# Substitutions in a minibinder against a Bacillus coahuilensis BsuPI domain protein

The target is the intracellular proteinase inhibitor BsuPI domain-containing protein from Bacillus coahuilensis.

Target sequence: MLKKFMYMVSLCLIVLSGCGTTEDSTIEGENGNGHSGIVAGEVESMLEETGDLTYVYTVKNQTEDEIPLSFTSSQRYDFELTNETGEVVYLHSSVTSYLQQLGEETIGQGEMLEYPIDITQVGLESGDYTLKAWMTPTDGPMYDSTIDISVE

Starting binder: GYLLYNPVNYPYYSDPNPEDPKKRKYLKFEIGITEDLNLKPELFVYDPNKEKEKEEFLKNFLKLFEKFKKGMSVEEFKKEFHKLILKFIKKLRQ

Co-folded model of the target and the binder:
Amino acid sequence: MLKKFMYMVSLCLIVLSGCGTTEDSTIEGENGNGHSGIVAGEVESMLEETGDLTYVYTVKNQTEDEIPLSFTSSQRYDFELTNETGEVVYLHSSVTSYLQQLGEETIGQGEMLEYPIDITQVGLESGDYTLKAWMTPTDGPMYDSTIDISVE
Amino acid sequence: GYLLYNPVNYPYYSDPNPEDPKKRKYLKFEIGITEDLNLKPELFVYDPNKEKEKEEFLKNFLKLFEKFKKGMSVEEFKKEFHKLILKFIKKLRQ
Repeated sequence: MLKKFMYMVSLCLIVLSGCGTTEDSTIEGENGNGHSGIVAGEVESMLEETGDLTYVYTVKNQTEDEIPLSFTSSQRYDFELTNETGEVVYLHSSVTSYLQQLGEETIGQGEMLEYPIDITQVGLESGDYTLKAWMTPTDGPMYDSTIDISVE
Repeated sequence: GYLLYNPVNYPYYSDPNPEDPKKRKYLKFEIGITEDLNLKPELFVYDPNKEKEKEEFLKNFLKLFEKFKKGMSVEEFKKEFHKLILKFIKKLRQ
């Protein structure tokens, strides 16, 4: 009866398929003042600005083991923006379409996953916000990271 | 095709870093809408103190879905759903 109600919104996630173990060549910057913030033996998550209102969400496995993650859809991560009064003004998953498709990601030892975040089209008012991102595996949200951002 | 809104594992919890990660509270919400306008909503809100908020959300979502079946565009439905889910999340975090 109603044939035009569905718009196909394809969200392509860039996903690193788990591969073999990366050799552990951990050298802390004794001769350099690196800001990598490496914490050996843990999963490290971070948000870094890549341009105006664009970021990359990164999850790095610094443990000694592979980390298998299971997913019930094509979603891999989500993010939100919170304004200065603590109100959530944007949730990415609420406006994004996903494939209903089981999936897996494995983060090998020393490997990382990267996910792009682009909020240029959100229509934010000028002000300060908190950007929070996390992965969405089946067992619950994991590896959250938070930064403060300003929108002119 | 189908349209799936799935804020899978949205964290809303009083302790963002509990001693046991399995004690994190989260919203799982999945909507499948087919060409025949069949709806498969699944909503898990694990907070017994928020049953009023859950009932209000479901009532408002069903009203929105009825408007969608009557010809609301997909784009307008997404915008209204976005507002509705943000309002619900705000109440869950209070």

Every structure and outcome described here is computed, and nothing about binding has been measured.

## H82Q

Binder H82, in the second helix, contacts target Y90 and V95 and hydrogen-bonds to S94. Glutamine is predicted to be advantageous, and this variant becomes the reference for comparison. Q82 keeps the S94 bond and adds one to the backbone of target L91, which its flexible amide may reach more easily than a ring can.

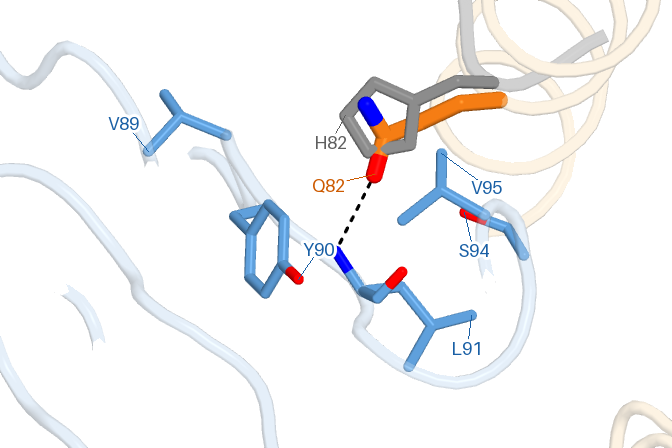
H82Q beside target Y90, L91, S94 and V95, with the old side chain gray, the new one orange and target residues blue. Here and below, any dashes link polar atoms that lie close in one sampled model; the description keeps to bonds found in a majority of the models.

## L86K

One turn along the helix, binder L86 rests against target V88 and V89. The prediction for lysine is severely damaging, and the reference stands. The variant cannot be placed reliably on the target, possibly because a charged group suits this hydrophobic patch poorly.

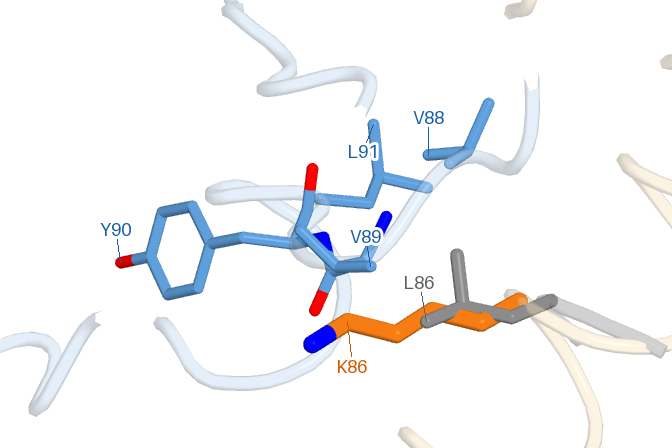
L86K, overlaid on the earlier pose, near target V88, V89, Y90 and L91.

## D15N

Binder D15 lies in a loop and has no consistent contact with the target. Its replacement by asparagine is predicted to be damaging and is dropped. N15 is equally detached, so the contacts do not explain the result.

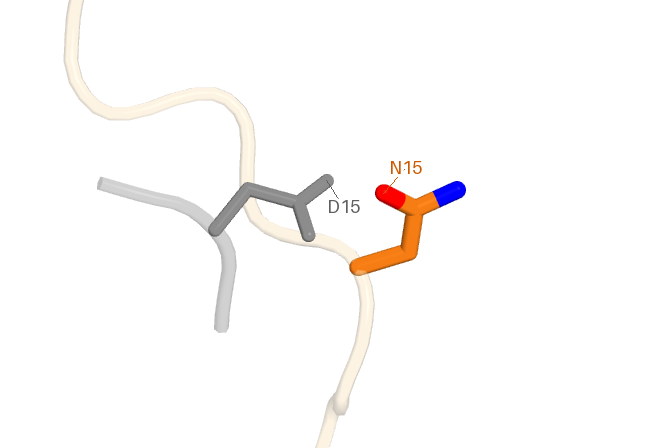
D15N, with no target residue close enough to draw.

## Y2W

Binder Y2, in the N-terminal loop, lies against target Q100. Tryptophan is predicted to be damaging, so tyrosine stays. W2 touches and hydrogen-bonds to Q100, but the binder changes position, perhaps to accommodate the larger ring.

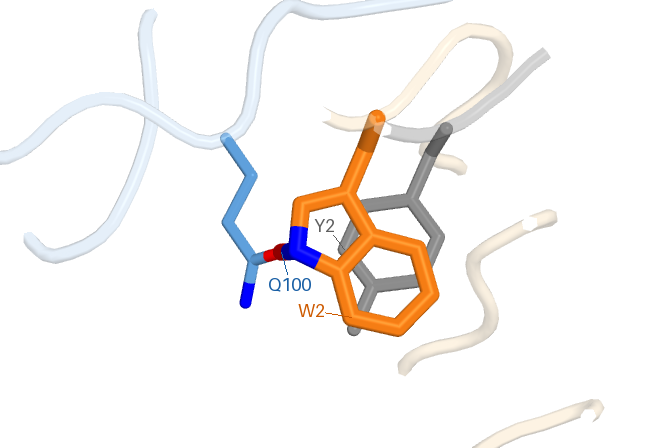
Y2W next to target Q100.

## P7N+L27F

Binder P7, in the first strand, touches target Q75 and Y98, while binder L27, in the second, has no stable target contact. Together the substitutions are predicted to be advantageous, and both enter the reference.

N7 hydrogen-bonds to target S73 and Q75, including a backbone bond to Q75, and the backbone of binder Y5 gains a bond to target S97. F27 stays out of contact. Asparagine supplies donors that proline lacks, a plausible reason for the gain, but neither substitution is tested alone.

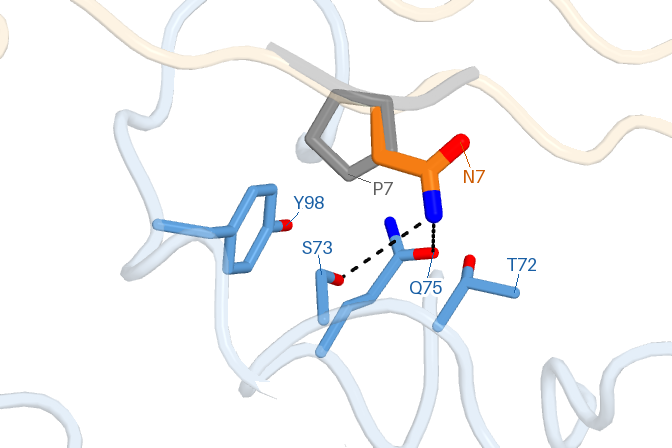
P7N among target T72, S73, Q75 and Y98.

## Q82K

Binder Q82 hydrogen-bonds to target S94 and the L91 backbone, and touches Y90 and V95. Lysine is predicted to be strongly damaging and is not kept. K82 retains only the V95 contact, and binder L86 loses target V89. The site probably favors a neutral group that can both donate and accept hydrogen bonds.

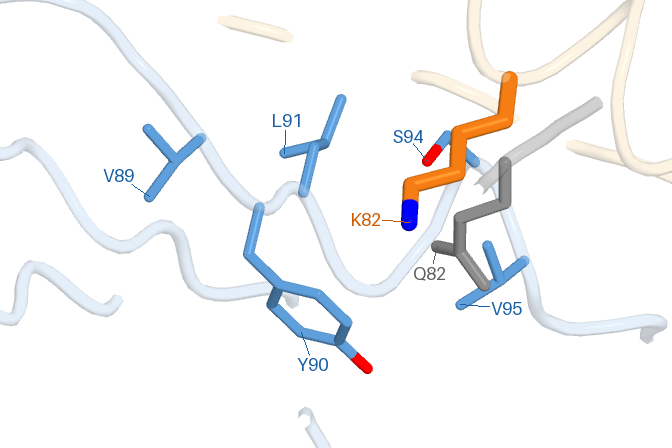
Q82K beside target Y90, L91, S94 and V95.

## N6L

Binder N6, in the first strand, only grazes target S94, T96 and S97. Leucine is predicted to be advantageous and joins the reference.

L6 has no lasting target contact, but the binder repositions. Its L39 meets target F5, its E42 bonds to target Q100, and its N7 trades a side-chain bond to target Q75 for contact with Y98. The benefit appears indirect, perhaps because leucine suits the strand better than asparagine does.

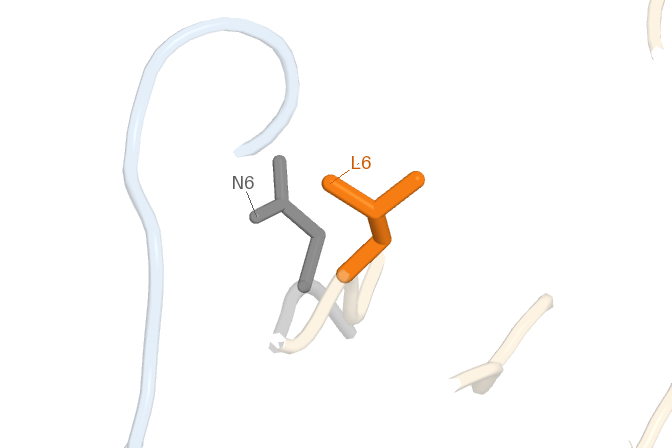
N6L, with no target residue near enough to show.

## E42D

Binder E42, in the third strand, hydrogen-bonds to target Q100. Shortening it to aspartate is predicted to be tolerated, without a gain, so the reference is unchanged. D42 keeps the bond. The binder moves, and its L39, V45 and Y46 lose target F5, L16 and L13, respectively, at little apparent cost.

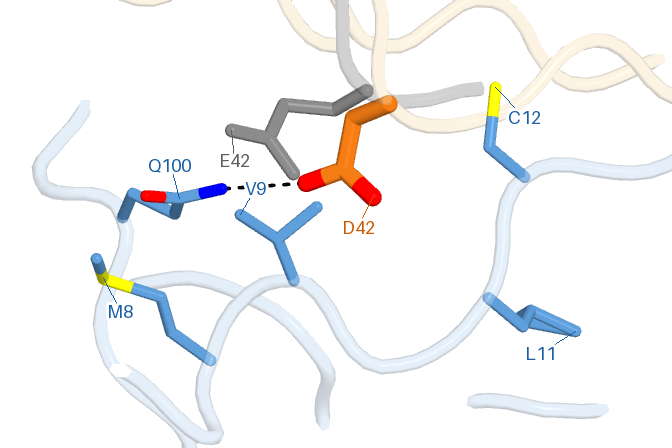
E42D with target V9, L11, C12 and Q100.

## L62I

In the first helix, binder L62 touches target L2 and F5. Isoleucine is predicted to be neutral and is not adopted. I62 reaches the same residues, as might be expected of a similarly sized hydrocarbon side chain.

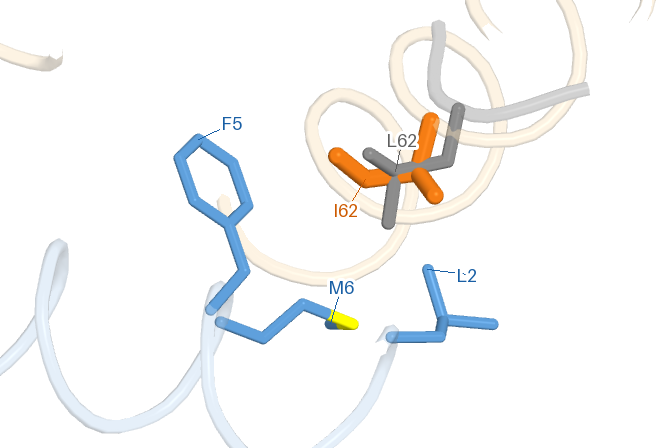
L62I near target L2, F5 and M6.

## Y5M

Binder Y5, in the first strand, lies across target S73, Y98, L99 and Q100, and its backbone bonds to S97 and Y98. The prediction for methionine is damaging, and tyrosine remains. M5 preserves the backbone bonds but loses S73 and L99 as the binder shifts. A slender chain probably covers this surface less well than a broad ring.

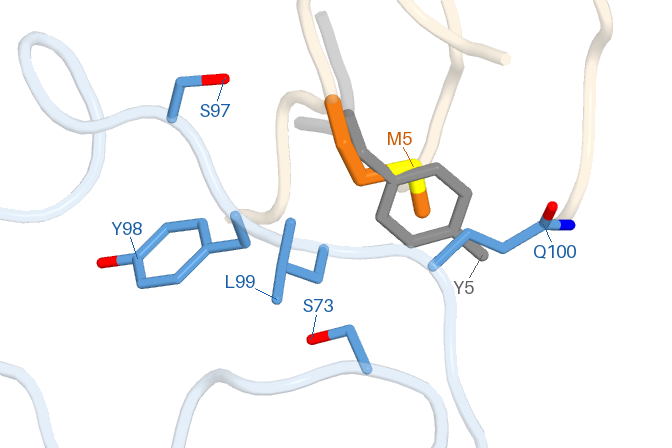
Y5M against target S73, S97, Y98, L99 and Q100.

## L86I

This variant places isoleucine at binder L86, which contacts target V88 and V89. It is predicted to be tolerated, and the reference stands. I86 touches both valines. Considered alongside L86K, this suggests that hydrophobic character matters more here than exact branching.

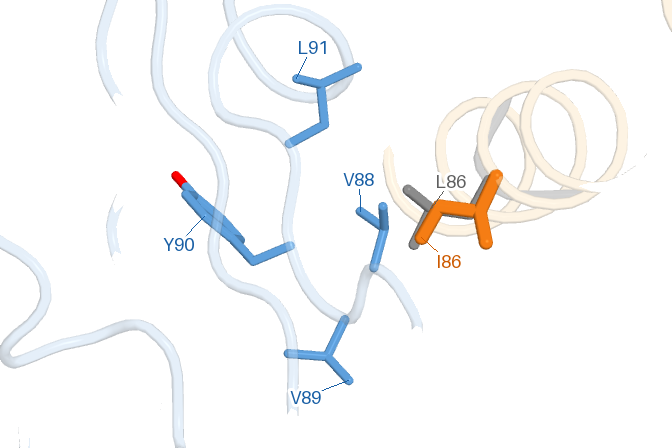
L86I beside target V88, V89, Y90 and L91.

## L62I+K78A

Binder L62 touches target L2 and F5, and binder K78, in the second helix, touches target V95. The pair is predicted to be tolerated but is not carried forward. A78 still reaches V95, while I62 leaves the target as the binder moves. Neither the lysine's charge nor the position 62 contact seems essential.

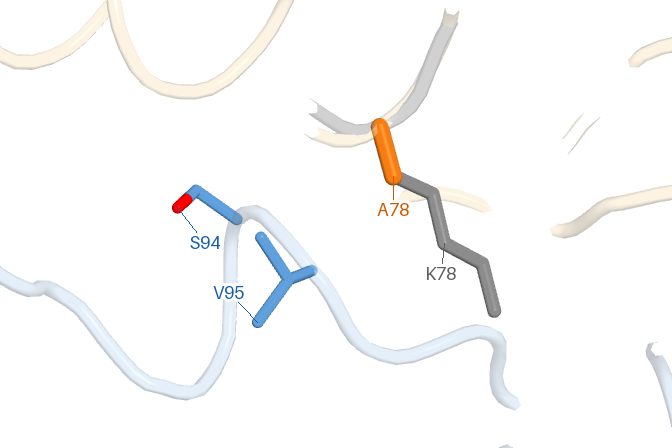
K78A near target S94 and V95.

## Y5F+K22S

Binder Y5 spans target S73 and Y98 through Q100, while binder loop residue K22 only brushes target S17 and G18. The combination is predicted to be neutral, leaving the reference in place. Binder F5 reproduces the tyrosine's contacts despite some movement of the complex, and S22 makes no stable contact. The ring seems to matter more than its hydroxyl.

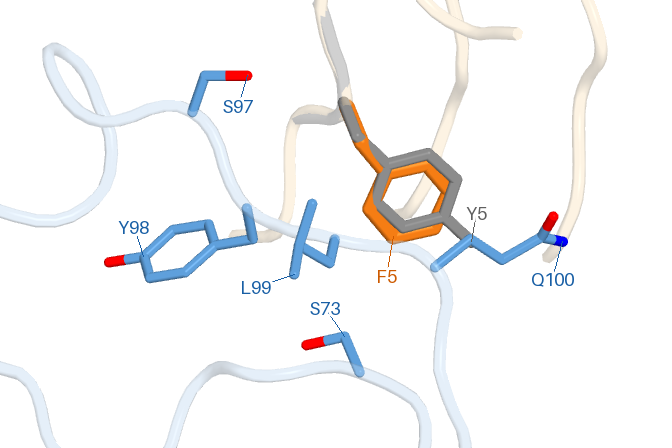
Y5F against target S73, S97, Y98, L99 and Q100.

## Y5H+Y26N

This variant replaces binder Y5, with its contacts around target Y98, and binder Y26 in the second strand. Y26 touches target L16, D139, G140 and P141 and bonds to the D139 backbone. The predicted effect is severely damaging, and both tyrosines stay.

H5 keeps the backbone bonds but otherwise touches only target Q100, and N26 retains only target P141. Smaller, more polar side chains probably leave both surfaces poorly covered, although their separate contributions are unknown.

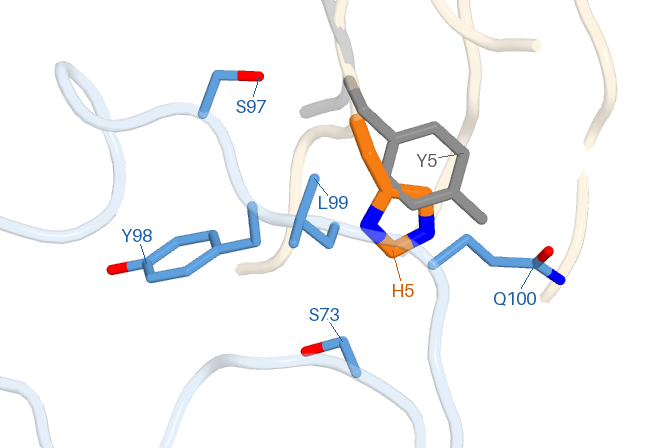
Y5H beside target S73, S97, Y98, L99 and Q100.

## P48V

Binder P48, in a loop, touches target V15. Valine is predicted to be tolerated, with no advantage that would change the reference. V48 does not maintain the contact, which suggests that it contributes little.

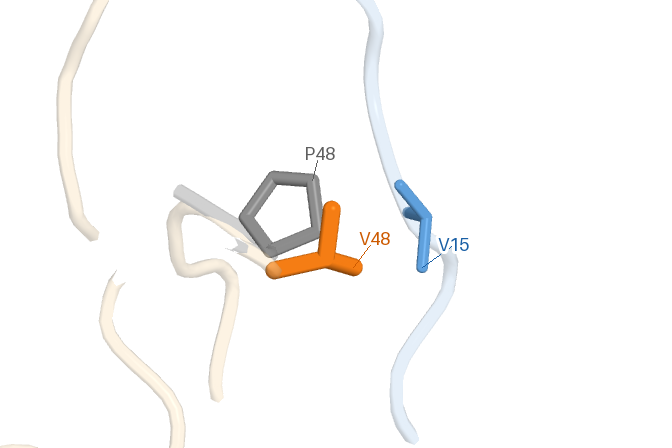
P48V near target V15.

## K78G

Here binder K78, which lies against target V95, loses its side chain entirely. Glycine is predicted to be neutral and is not retained. G78 only skims target S94 and V95, the binder shifts, and its R93 loses a salt bridge to target E80. As with alanine, a long side chain appears unnecessary.

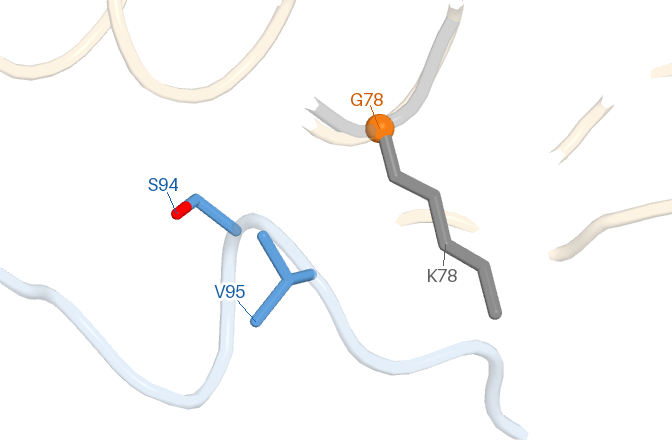
K78G near target S94 and V95.

## E42T

Threonine replaces binder E42, a hydrogen-bond partner of target Q100. The substitution is predicted to be tolerated, and the reference stands. T42 also bonds to Q100, so a negative charge does not seem to be required.

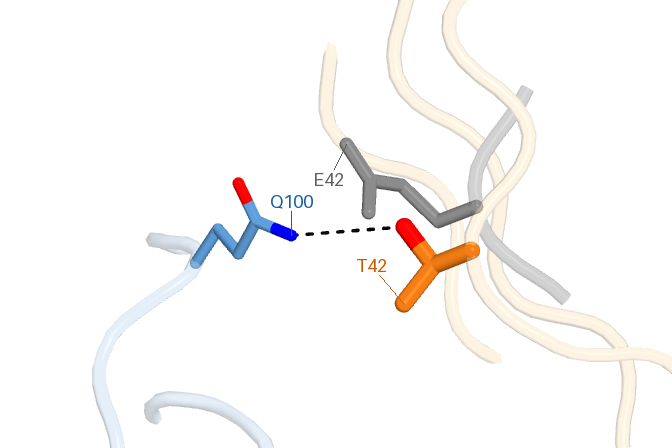
E42T next to target Q100.

## L39R

Binder L39, in the third strand, rests against target F5. Arginine is predicted to be damaging and is dropped. R39 makes no lasting contact, and in the shifted complex binder E42 loses its bond to target Q100. Tolerated variants also lose the contact between position 39 and target F5, so the cost may come from the added charge and bulk.

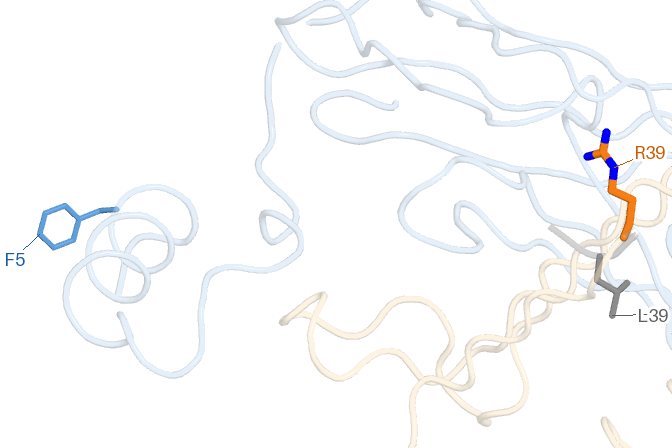
L39R near target F5.

## Final design

The best design carries H82Q, P7N, L27F and N6L. It is predicted to be a large improvement on the start, and its interface is modelled with confidence.

Final binder: GYLLYLNVNYPYYSDPNPEDPKKRKYFKFEIGITEDLNLKPELFVYDPNKEKEKEEFLKNFLKLFEKFKKGMSVEEFKKEFQKLILKFIKKLRQ

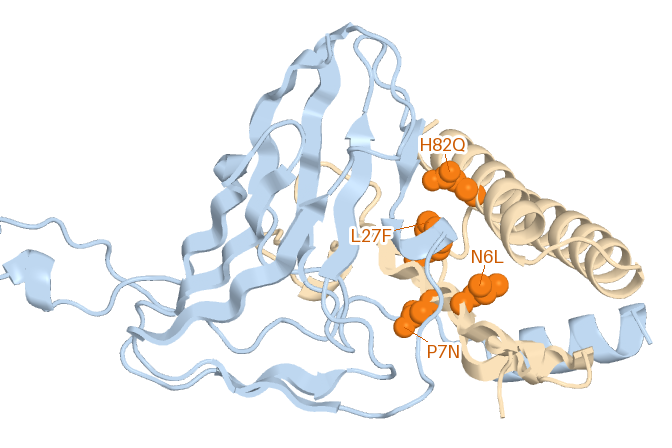
The final complex, with the target pale blue, the binder pale orange and the substituted side chains as orange spheres.

## What the predictions favor

Along the binder's first strand, the predictions favor tyrosine or phenylalanine at position 5, covering target S73 and Y98 through Q100, with its backbone bonded to S97 and Y98. They favor leucine at 6, apparently indirectly, and asparagine at 7 beside target S73 and Q75, tested only together with phenylalanine at 27. Binder N9, Y10 and P11 extend the interface around target W134 but are untested. Binder Y26, over target D139 through P141, is worth retaining, though it is never changed alone.

On the second helix, the predictions favor glutamine at 82 for bonds to target L91 and S94, and leucine or isoleucine at 86 against target V88 and V89. Binder position 42 accepts several hydrogen-bonding side chains, and positions 48, 62 and 78 tolerate the substitutions tried.

The predictions argue most strongly against lysine at binder position 82 or 86 and against Y5H+Y26N. They also disfavor methionine at 5, tryptophan at 2, arginine at 39 and, for reasons the contacts do not reveal, asparagine at 15.